Side-chain requirements of a minibinder against a bacterial DUF5615 protein

A surface that mixes aromatic and aliphatic side chains with charged groups and an available stretch of strand backbone poses a compound chemical problem: a partner must cover the nonpolar parts while compensating the polar ones for the water they lose. The site considered here, on a bacterial DUF5615 domain-containing protein, is of this kind, and its partner is an 87-residue minibinder. None of the binders was made or assayed, and all structures and binding effects are predictions.

Target sequence: MKLLLDQNLSYRLIHSLEDLFRDAVHVRDVGLKDADDTAVWEYAKQHGFTIVSKDADFHQRSFLLGHPPKVVWVRLGNCSTSDVERLLRQHEETIKAFCRATEGSFLSLSRGA

Starting binder sequence: VDERAVEEFAEELMYSLREQFRLMIRAGGARGMSTREIAEAQMRRLRRYLVLNTEMADFERALFPRLYEKLLPFVARELKRRGLPNQ

Structure prediction before any mutation:
Amino acid sequence: MKLLLDQNLSYRLIHSLEDLFRDAVHVRDVGLKDADDTAVWEYAKQHGFTIVSKDADFHQRSFLLGHPPKVVWVRLGNCSTSDVERLLRQHEETIKAFCRATEGSFLSLSRGA
Amino acid sequence: VDERAVEEFAEELMYSLREQFRLMIRAGGARGMSTREIAEAQMRRLRRYLVLNTEMADFERALFPRLYEKLLPFVARELKRRGLPNQ
């Protein structure tokens, strides 16, 4: 799965999640470290990425514009990078099914059972 | 279900629903639609676009009625303010 991790997620997640999401990249690795949300959106659309972010602006943009790109919204509040890694590992199959589905433009992930 | 978490998420989504309404009105998309018709169309779009964790059935069951309850008065108020038919 081609995941594009936004600036608000640690770039170290790329390495710690390599076993599940080997094609994932971080915005800093593709020259978008200081890019605005529009530039990140267009890059993801053009290159077939799913955006992963804690930022509310991407799910708002997704609701208005639809996909591509699809968006995974990490709704954890105050959290560590380890919390994010655990959430993404826990929902690996959900994320992959979401990325493959025809319907669904943004996926909200939060702590749950 | 955690009612505080439902309320917080509902308010986050209401921000997007309010902006979608404004865009739809600007584009002329609500012409001839009642308050209920507009609110239901926005909810159908949200259900199509939003995906939640599969373990969140009770949360989802609480969320969507809460959103509808917030959306109806917003749409009615906006139609009235703009001089458009409502009901």

In the starting model, helix 1 of the binder runs past target Trp73, Arg75, His59, Phe63 and Leu64. Helix 2 also meets target Phe63, and the loop after it pairs with the target strand containing Phe106 and Ser108. Each mutant carries one mutation in the binder and is compared with the running best from which it is made, initially the starting design.

Leu13Glu, in helix 1, ranks worse than the starting design and is set aside. The leucine rests against target His59, whereas the glutamate mutant cannot be placed reliably on the target. A plausible cause is the cost of stripping water from a carboxylate at a packed position.

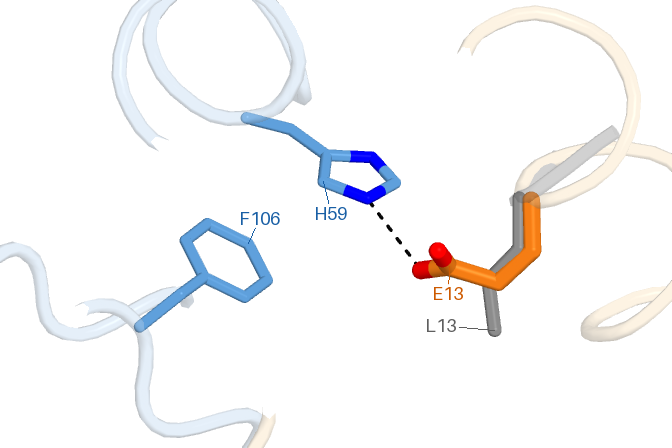
Binder mutation Leu13Glu, with the old side chain in gray, the new one in orange, and target His59 and Phe106 in blue. Only one of the repeated predictions is pictured each time, with dashes for its possible hydrogen bonds; the discussion ignores those that don't recur across predictions.

Val51Glu, in the loop, is disfavored by the calculation. The valine lies against target Phe98 and Leu107, while its backbone hydrogen-bonds to those of target Phe106 and Ser108. The mutant yields no dependable complex, suggesting that a charge is poorly tolerated among these nonpolar side chains.

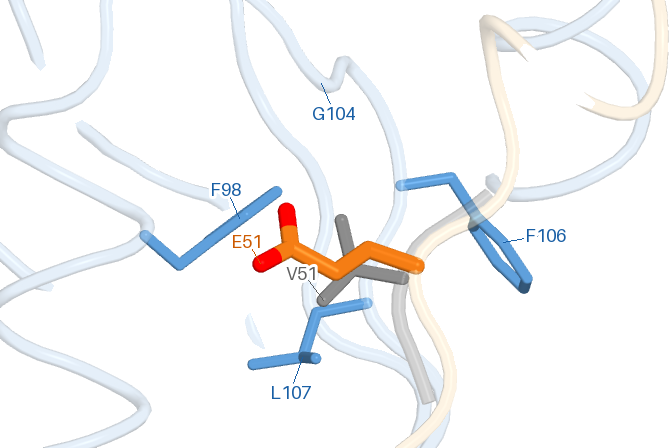
Binder mutation Val51Glu with target Phe98, Gly104, Phe106 and Leu107.

Met56His, farther along the loop, leaves predicted affinity about the same and is not retained. The methionine only grazes target Ser110, and the histidine settles against target Ala113, at the end of the chain. Such peripheral contacts seem to count for little.

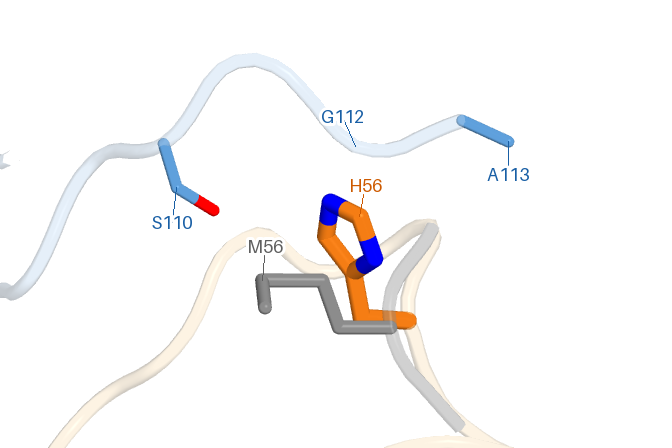
Binder mutation Met56His with target Ser110, Gly112 and Ala113.

Phe9Met, in helix 1, gives a large predicted gain, and the mutant becomes the running best. Both side chains contact target Trp73 and Arg75, but binder Leu13 now also reaches target Phe106. A flexible thioether may let the helix settle more comfortably than a rigid ring does, at least in this sequence background.

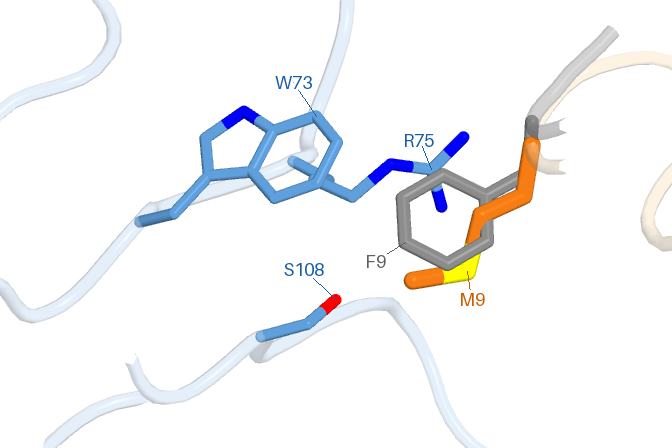
Binder mutation Phe9Met with target Trp73, Arg75 and Ser108.

Asn53Phe, in the loop, makes a much poorer predicted binder than the running best. The asparagine sits against target His91, and the mutant has no well-defined binding mode. The phenyl ring may be too bulky for the space beside this target helix.

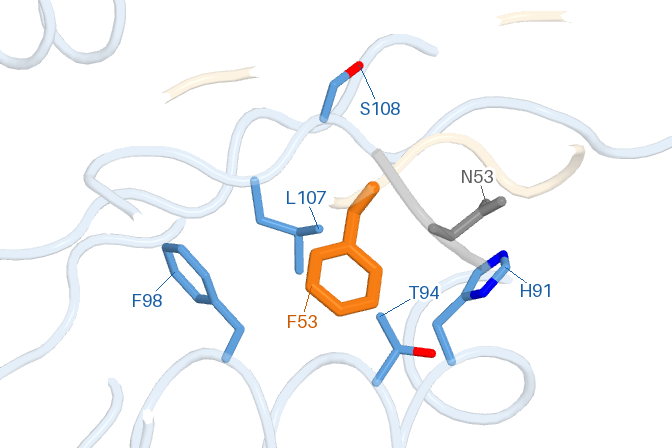
Binder mutation Asn53Phe, with the mutant laid onto the earlier design's pose, beside target His91, Thr94, Phe98, Leu107 and Ser108.

With Leu50Tyr, at the start of the loop, predicted affinity is far lower. The leucine contacts target Phe106, but no trustworthy arrangement emerges for the tyrosine mutant. Because both neighboring binder residues pair with the target backbone, a larger ring here could disturb that pairing as well as the local packing.

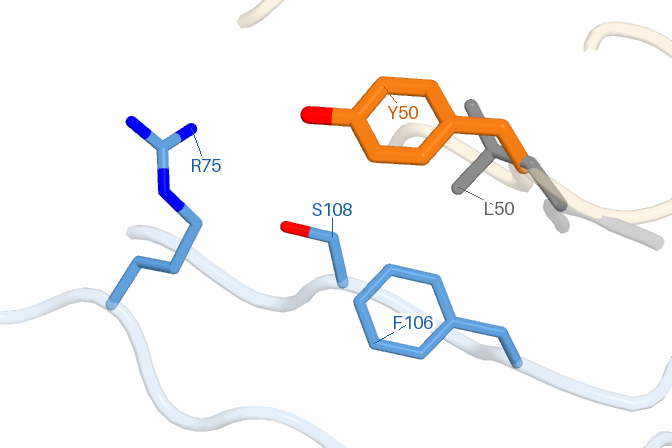
Binder mutation Leu50Tyr with target Arg75, Phe106 and Ser108.

Leu46Val, in helix 2, ranks far worse. Valine still touches target Phe63, and binder Ser16 and Tyr49 gain hydrogen bonds to target His59. However, the binder loses the salt bridge from Glu12 to target Arg75, the packing of Leu13 against target Phe106, and the hydrogen bond from Arg45 to the backbone of target Leu64. Valine is shorter than leucine, β-branched and less suited to a helix, so it may alter how both helices sit.

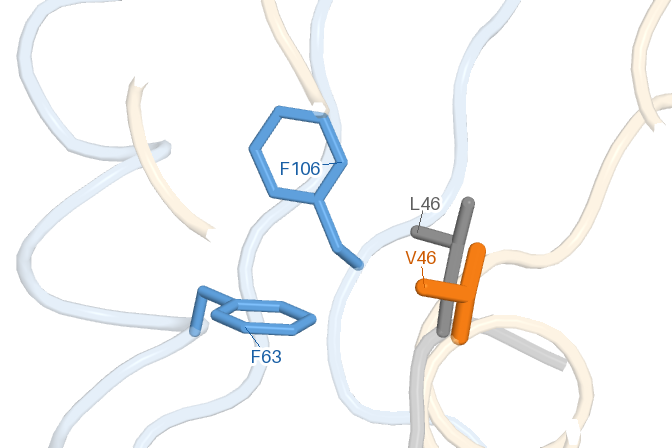
Binder mutation Leu46Val with target Phe63 and Phe106.

Tyr49Asn, at the end of helix 2, brings a predicted loss. Asparagine preserves the packing and backbone pairing with target Ser105 and Phe106 and adds a hydrogen bond to that serine, while binder Asn53 gains one to target His91. It no longer reaches target Phe63 or Gly66, however, and the new polar contacts apparently do not repay the lost coverage.

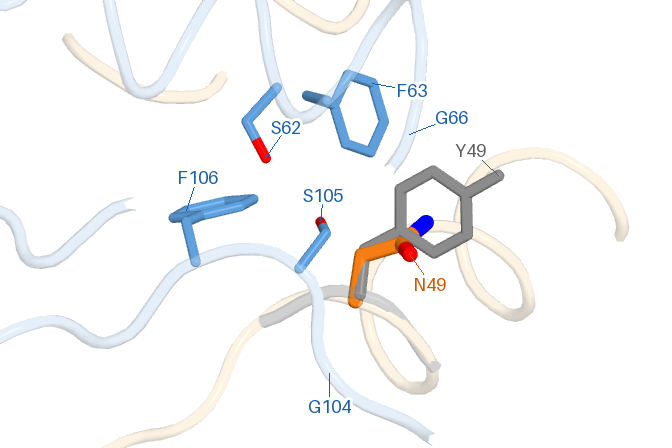
Binder mutation Tyr49Asn with target Ser62, Phe63, Gly66, Gly104, Ser105 and Phe106.

Glu12Lys, in helix 1, is strongly disfavored by the calculation. The glutamate lies against target Trp73 and forms a salt bridge with target Arg75, whereas the placement of the lysine mutant is uncertain. Reversing the charge probably turns attraction to the arginine into repulsion.

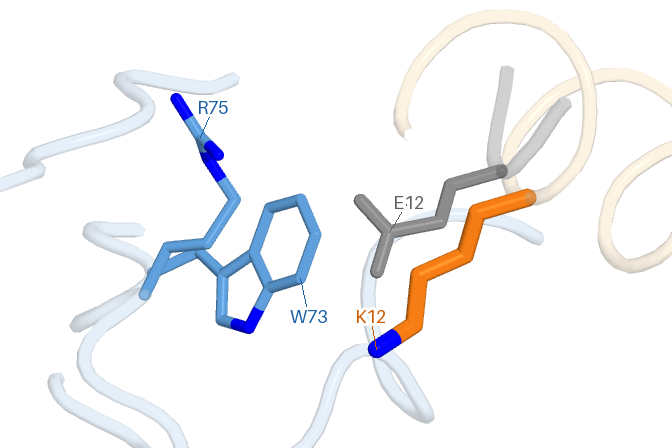
Binder mutation Glu12Lys with target Trp73 and Arg75.

Glu55Tyr, in the loop, produces a large predicted loss. The glutamate only brushes target Gln90 and His91, and the tyrosine finds no lasting partner. In helix 1, binder Ser16 gains hydrogen bonds to target His59 and Gln60, and binder Leu17 meets that histidine, while binder Leu13, Tyr15 and Ser16 leave target Phe106, Gln60 and Phe63, respectively. The local contacts do not explain so large a penalty.

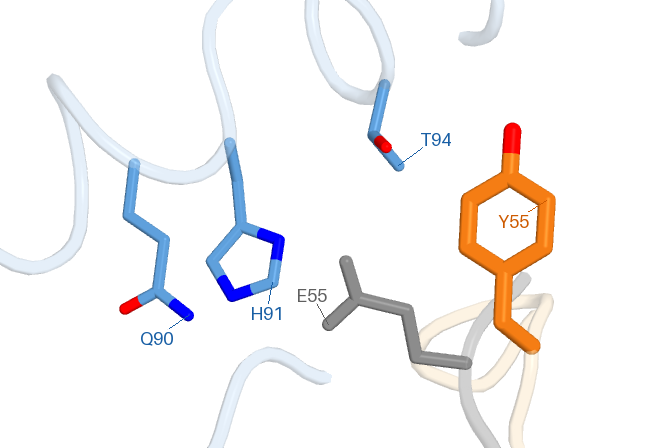
Binder mutation Glu55Tyr with target Gln90, His91 and Thr94.

Tyr49Leu ranks about level with the running best, so tyrosine stays. Leucine gives up target Gly66 but keeps the backbone pairing and the packing against target Phe63, Ser105 and Phe106. Set beside the asparagine mutant, this suggests that nonpolar contact with target Phe63 matters more than an aromatic ring or a hydroxyl group.

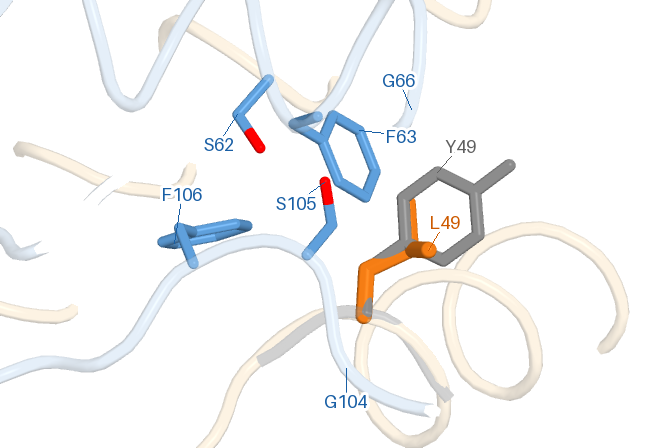
Binder mutation Tyr49Leu with target Ser62, Phe63, Gly66, Gly104, Ser105 and Phe106.

Leu46Glu lowers predicted affinity sharply. A carboxylate replaces the hydrocarbon that meets target Phe63, and the calculation no longer settles on a credible complex. Together with the valine result, this implies that the position depends on both the nonpolar character and the shape of leucine.

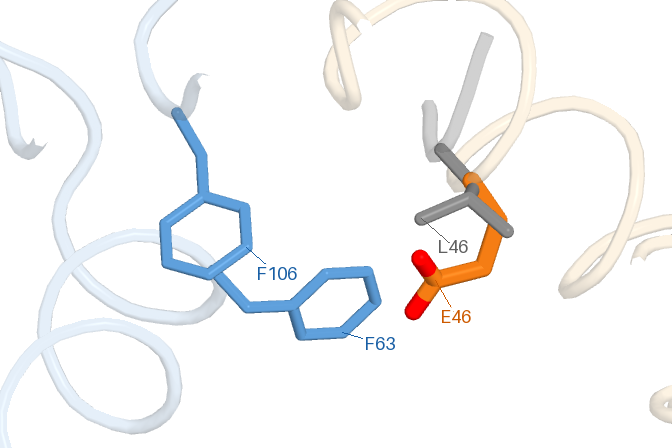
Binder mutation Leu46Glu with target Phe63 and Phe106.

Gln42Ile, in helix 2, is favored by the calculation and joins Phe9Met in the running best. Either side chain makes only glancing contact with target Phe63, so the contacts leave the gain unexplained. Isoleucine, one helical turn from binder Leu46, may firm up the binder's own nonpolar packing near that ring.

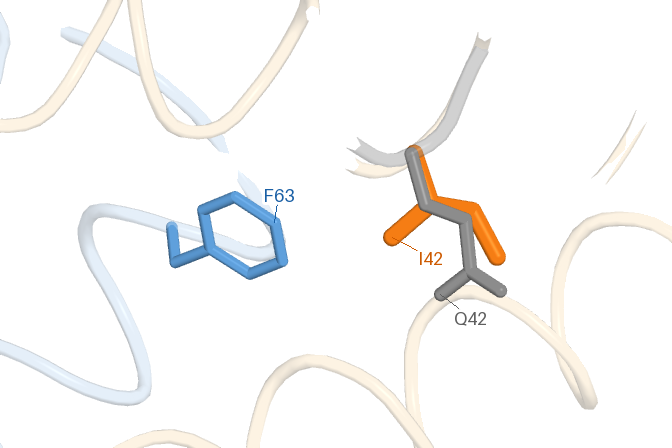
Binder mutation Gln42Ile with target Phe63.

Leu23Gln, in helix 1, gives a far poorer predicted binder. Both residues merely skim target Leu64, but binder Met9, Leu13 and Tyr15 lose their packing against target Trp73, Phe106 and Gln60, respectively. Binder Ser16 gains hydrogen bonds to target His59 and Gln60, and binder Leu17 reaches the histidine. The leucine may help position the helix in a way that a polar amide cannot.

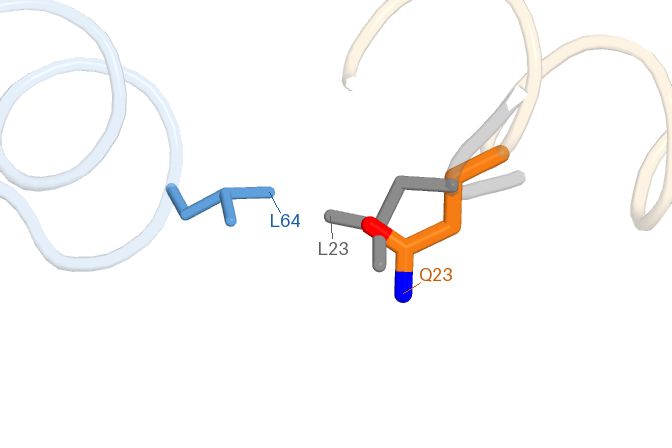
Binder mutation Leu23Gln beside target Leu64, with the old binder laid onto the new pose.

With Thr54Pro, in the loop, predicted affinity is higher, and the mutation is carried forward. The threonine has no persistent contact with the target, and the proline only just reaches target Thr94. Since proline restricts backbone rotation, the benefit may come from holding the loop near its bound shape.

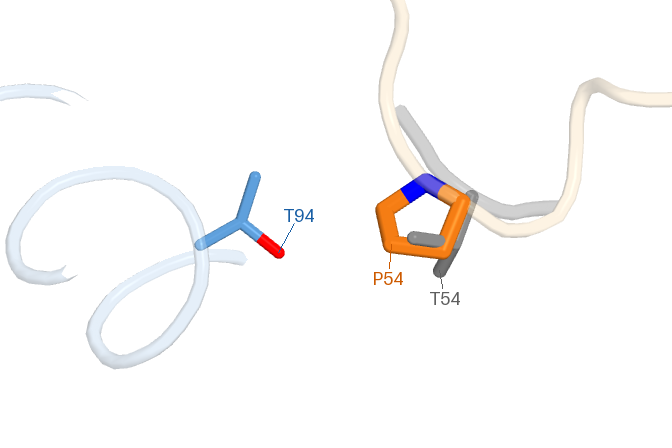
Binder mutation Thr54Pro with target Thr94.

Met9Phe, which restores the starting residue, ranks about the same, and methionine is kept. Both residues again contact target Trp73 and Arg75, while the rest of helix 1 exchanges contacts as it does in Glu55Tyr. The earlier advantage of methionine thus does not recur with binder Ile42 and Pro54 present. It may depend on the background, although the contacts do not show why.

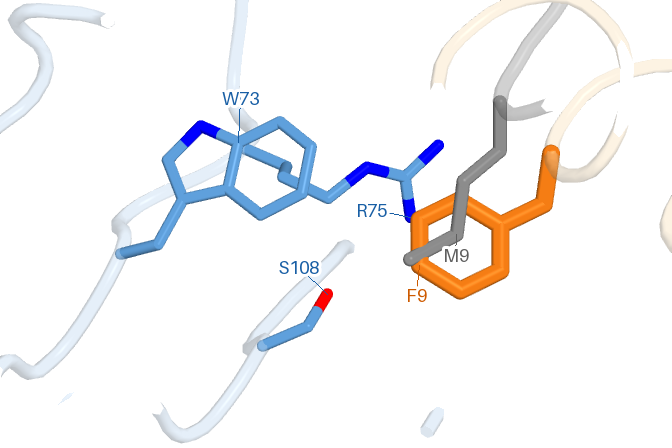
Binder mutation Met9Phe with target Trp73, Arg75 and Ser108.

Leu17Gly, in helix 1, is heavily disfavored by the calculation. Leucine presses against target Phe63, which glycine scarcely reaches. Binder Leu13 shifts to that ring from target Trp73 and Phe106, and binder Met9 also leaves the tryptophan. New contacts from binder Ser16 to target His59 and from binder Asn53 to the backbone of target Ser110 apparently cannot compensate. Glycine probably both leaves a cavity and loosens the helix.

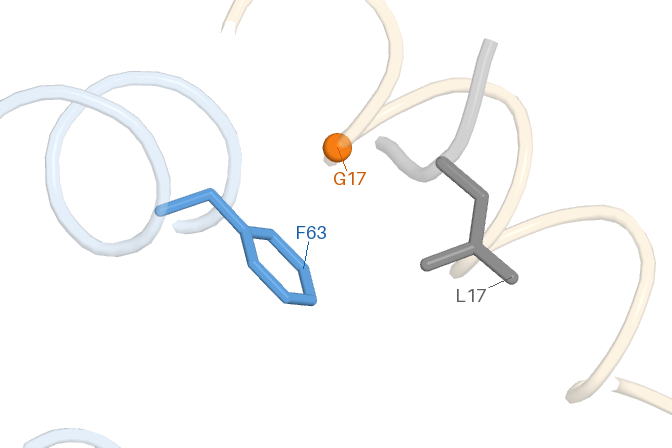
Binder mutation Leu17Gly with target Phe63.

Leu52Tyr, in the loop, ranks far worse. Leucine lightly touches target Leu107 and Ser108, whereas tyrosine packs against the serine, which also gains a backbone hydrogen bond with binder Asn53. Meanwhile binder Glu12 gives up its salt bridge to target Arg75 and engages target His59. Closer contact at the loop may therefore come at the expense of a more valuable charge pair.

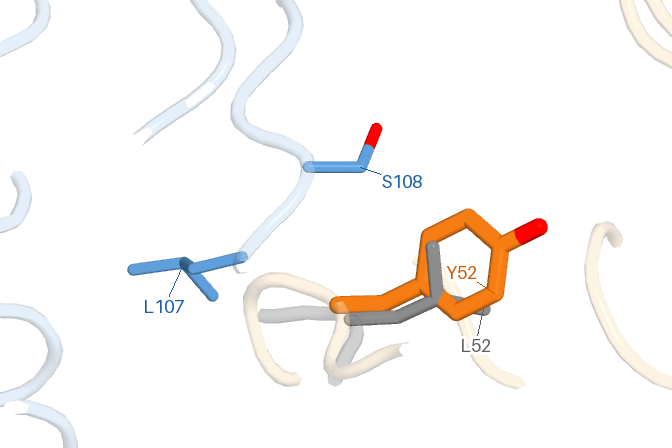
Binder mutation Leu52Tyr with target Leu107 and Ser108.

Asn53Pro yields a predicted gain and enters the running best. Proline keeps the contact with target His91 and adds target Thr94. Its compact ring may fit where phenylalanine does not, while further stiffening the loop. Helix 1 exchanges contacts as it does in Leu23Gln, so that rearrangement accompanies both a gain and a loss and is by itself a poor guide to outcome.

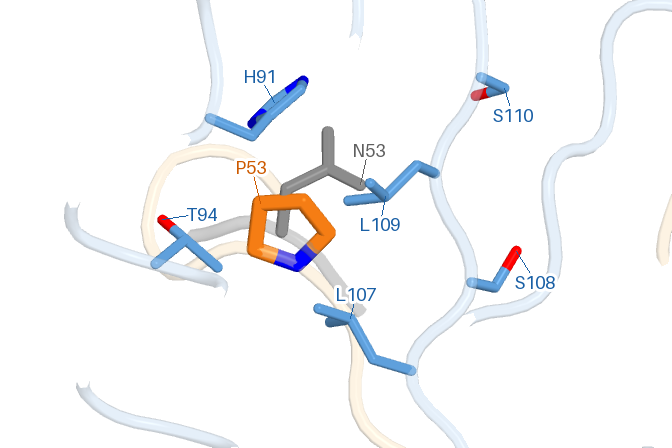
Binder mutation Asn53Pro with target His91, Thr94, Leu107, Ser108, Leu109 and Ser110.

The best design overall combines Phe9Met, Gln42Ile, Asn53Pro and Thr54Pro. It ranks far better than the starting design, and its interface is modelled with confidence.

Final binder sequence: VDERAVEEMAEELMYSLREQFRLMIRAGGARGMSTREIAEAIMRRLRRYLVLPPEMADFERALFPRLYEKLLPFVARELKRRGLPNQ

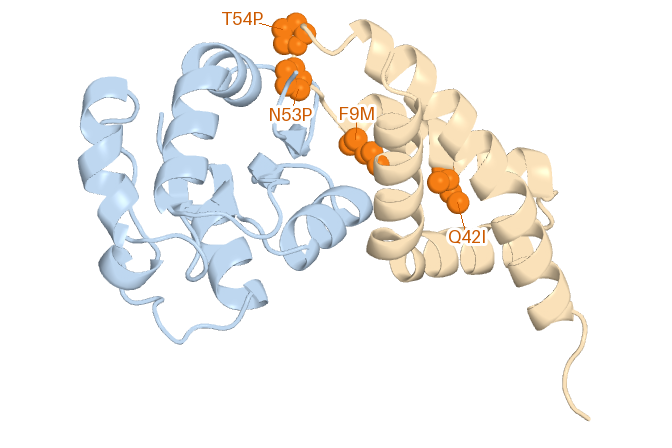
The whole final complex, with the target in pale blue, the binder in pale orange, and the side chains that differ from the start as orange spheres.

The predictions favor a binder that surrounds target Phe63 with nonpolar side chains: leucine at binder positions 17 and 46, tyrosine or leucine at 49, and isoleucine nearby at 42. Binder Gln20, Phe21, Met24 and Arg45 complete this enclosure in the final model, although they are not varied here. Elsewhere on helix 1, the preferences are for Glu12 opposite target Arg75, Leu13 against target Trp73, Leu23 beside target Leu64, and methionine at position 9, where phenylalanine does about as well in a later background.

In the binder's loop, the predictions favor backbone pairing with the target strand, Leu50 against target Phe106, Val51 against target Phe98 and Leu107, and prolines at 53 and 54 near target His91 and Thr94. They disfavor a carboxylate at binder positions 13, 46 or 51, a positive charge at 12, smaller residues at 17 or 46, polar amides at 23 or 49, and bulky aromatic rings at 50, 52, 53 or 55.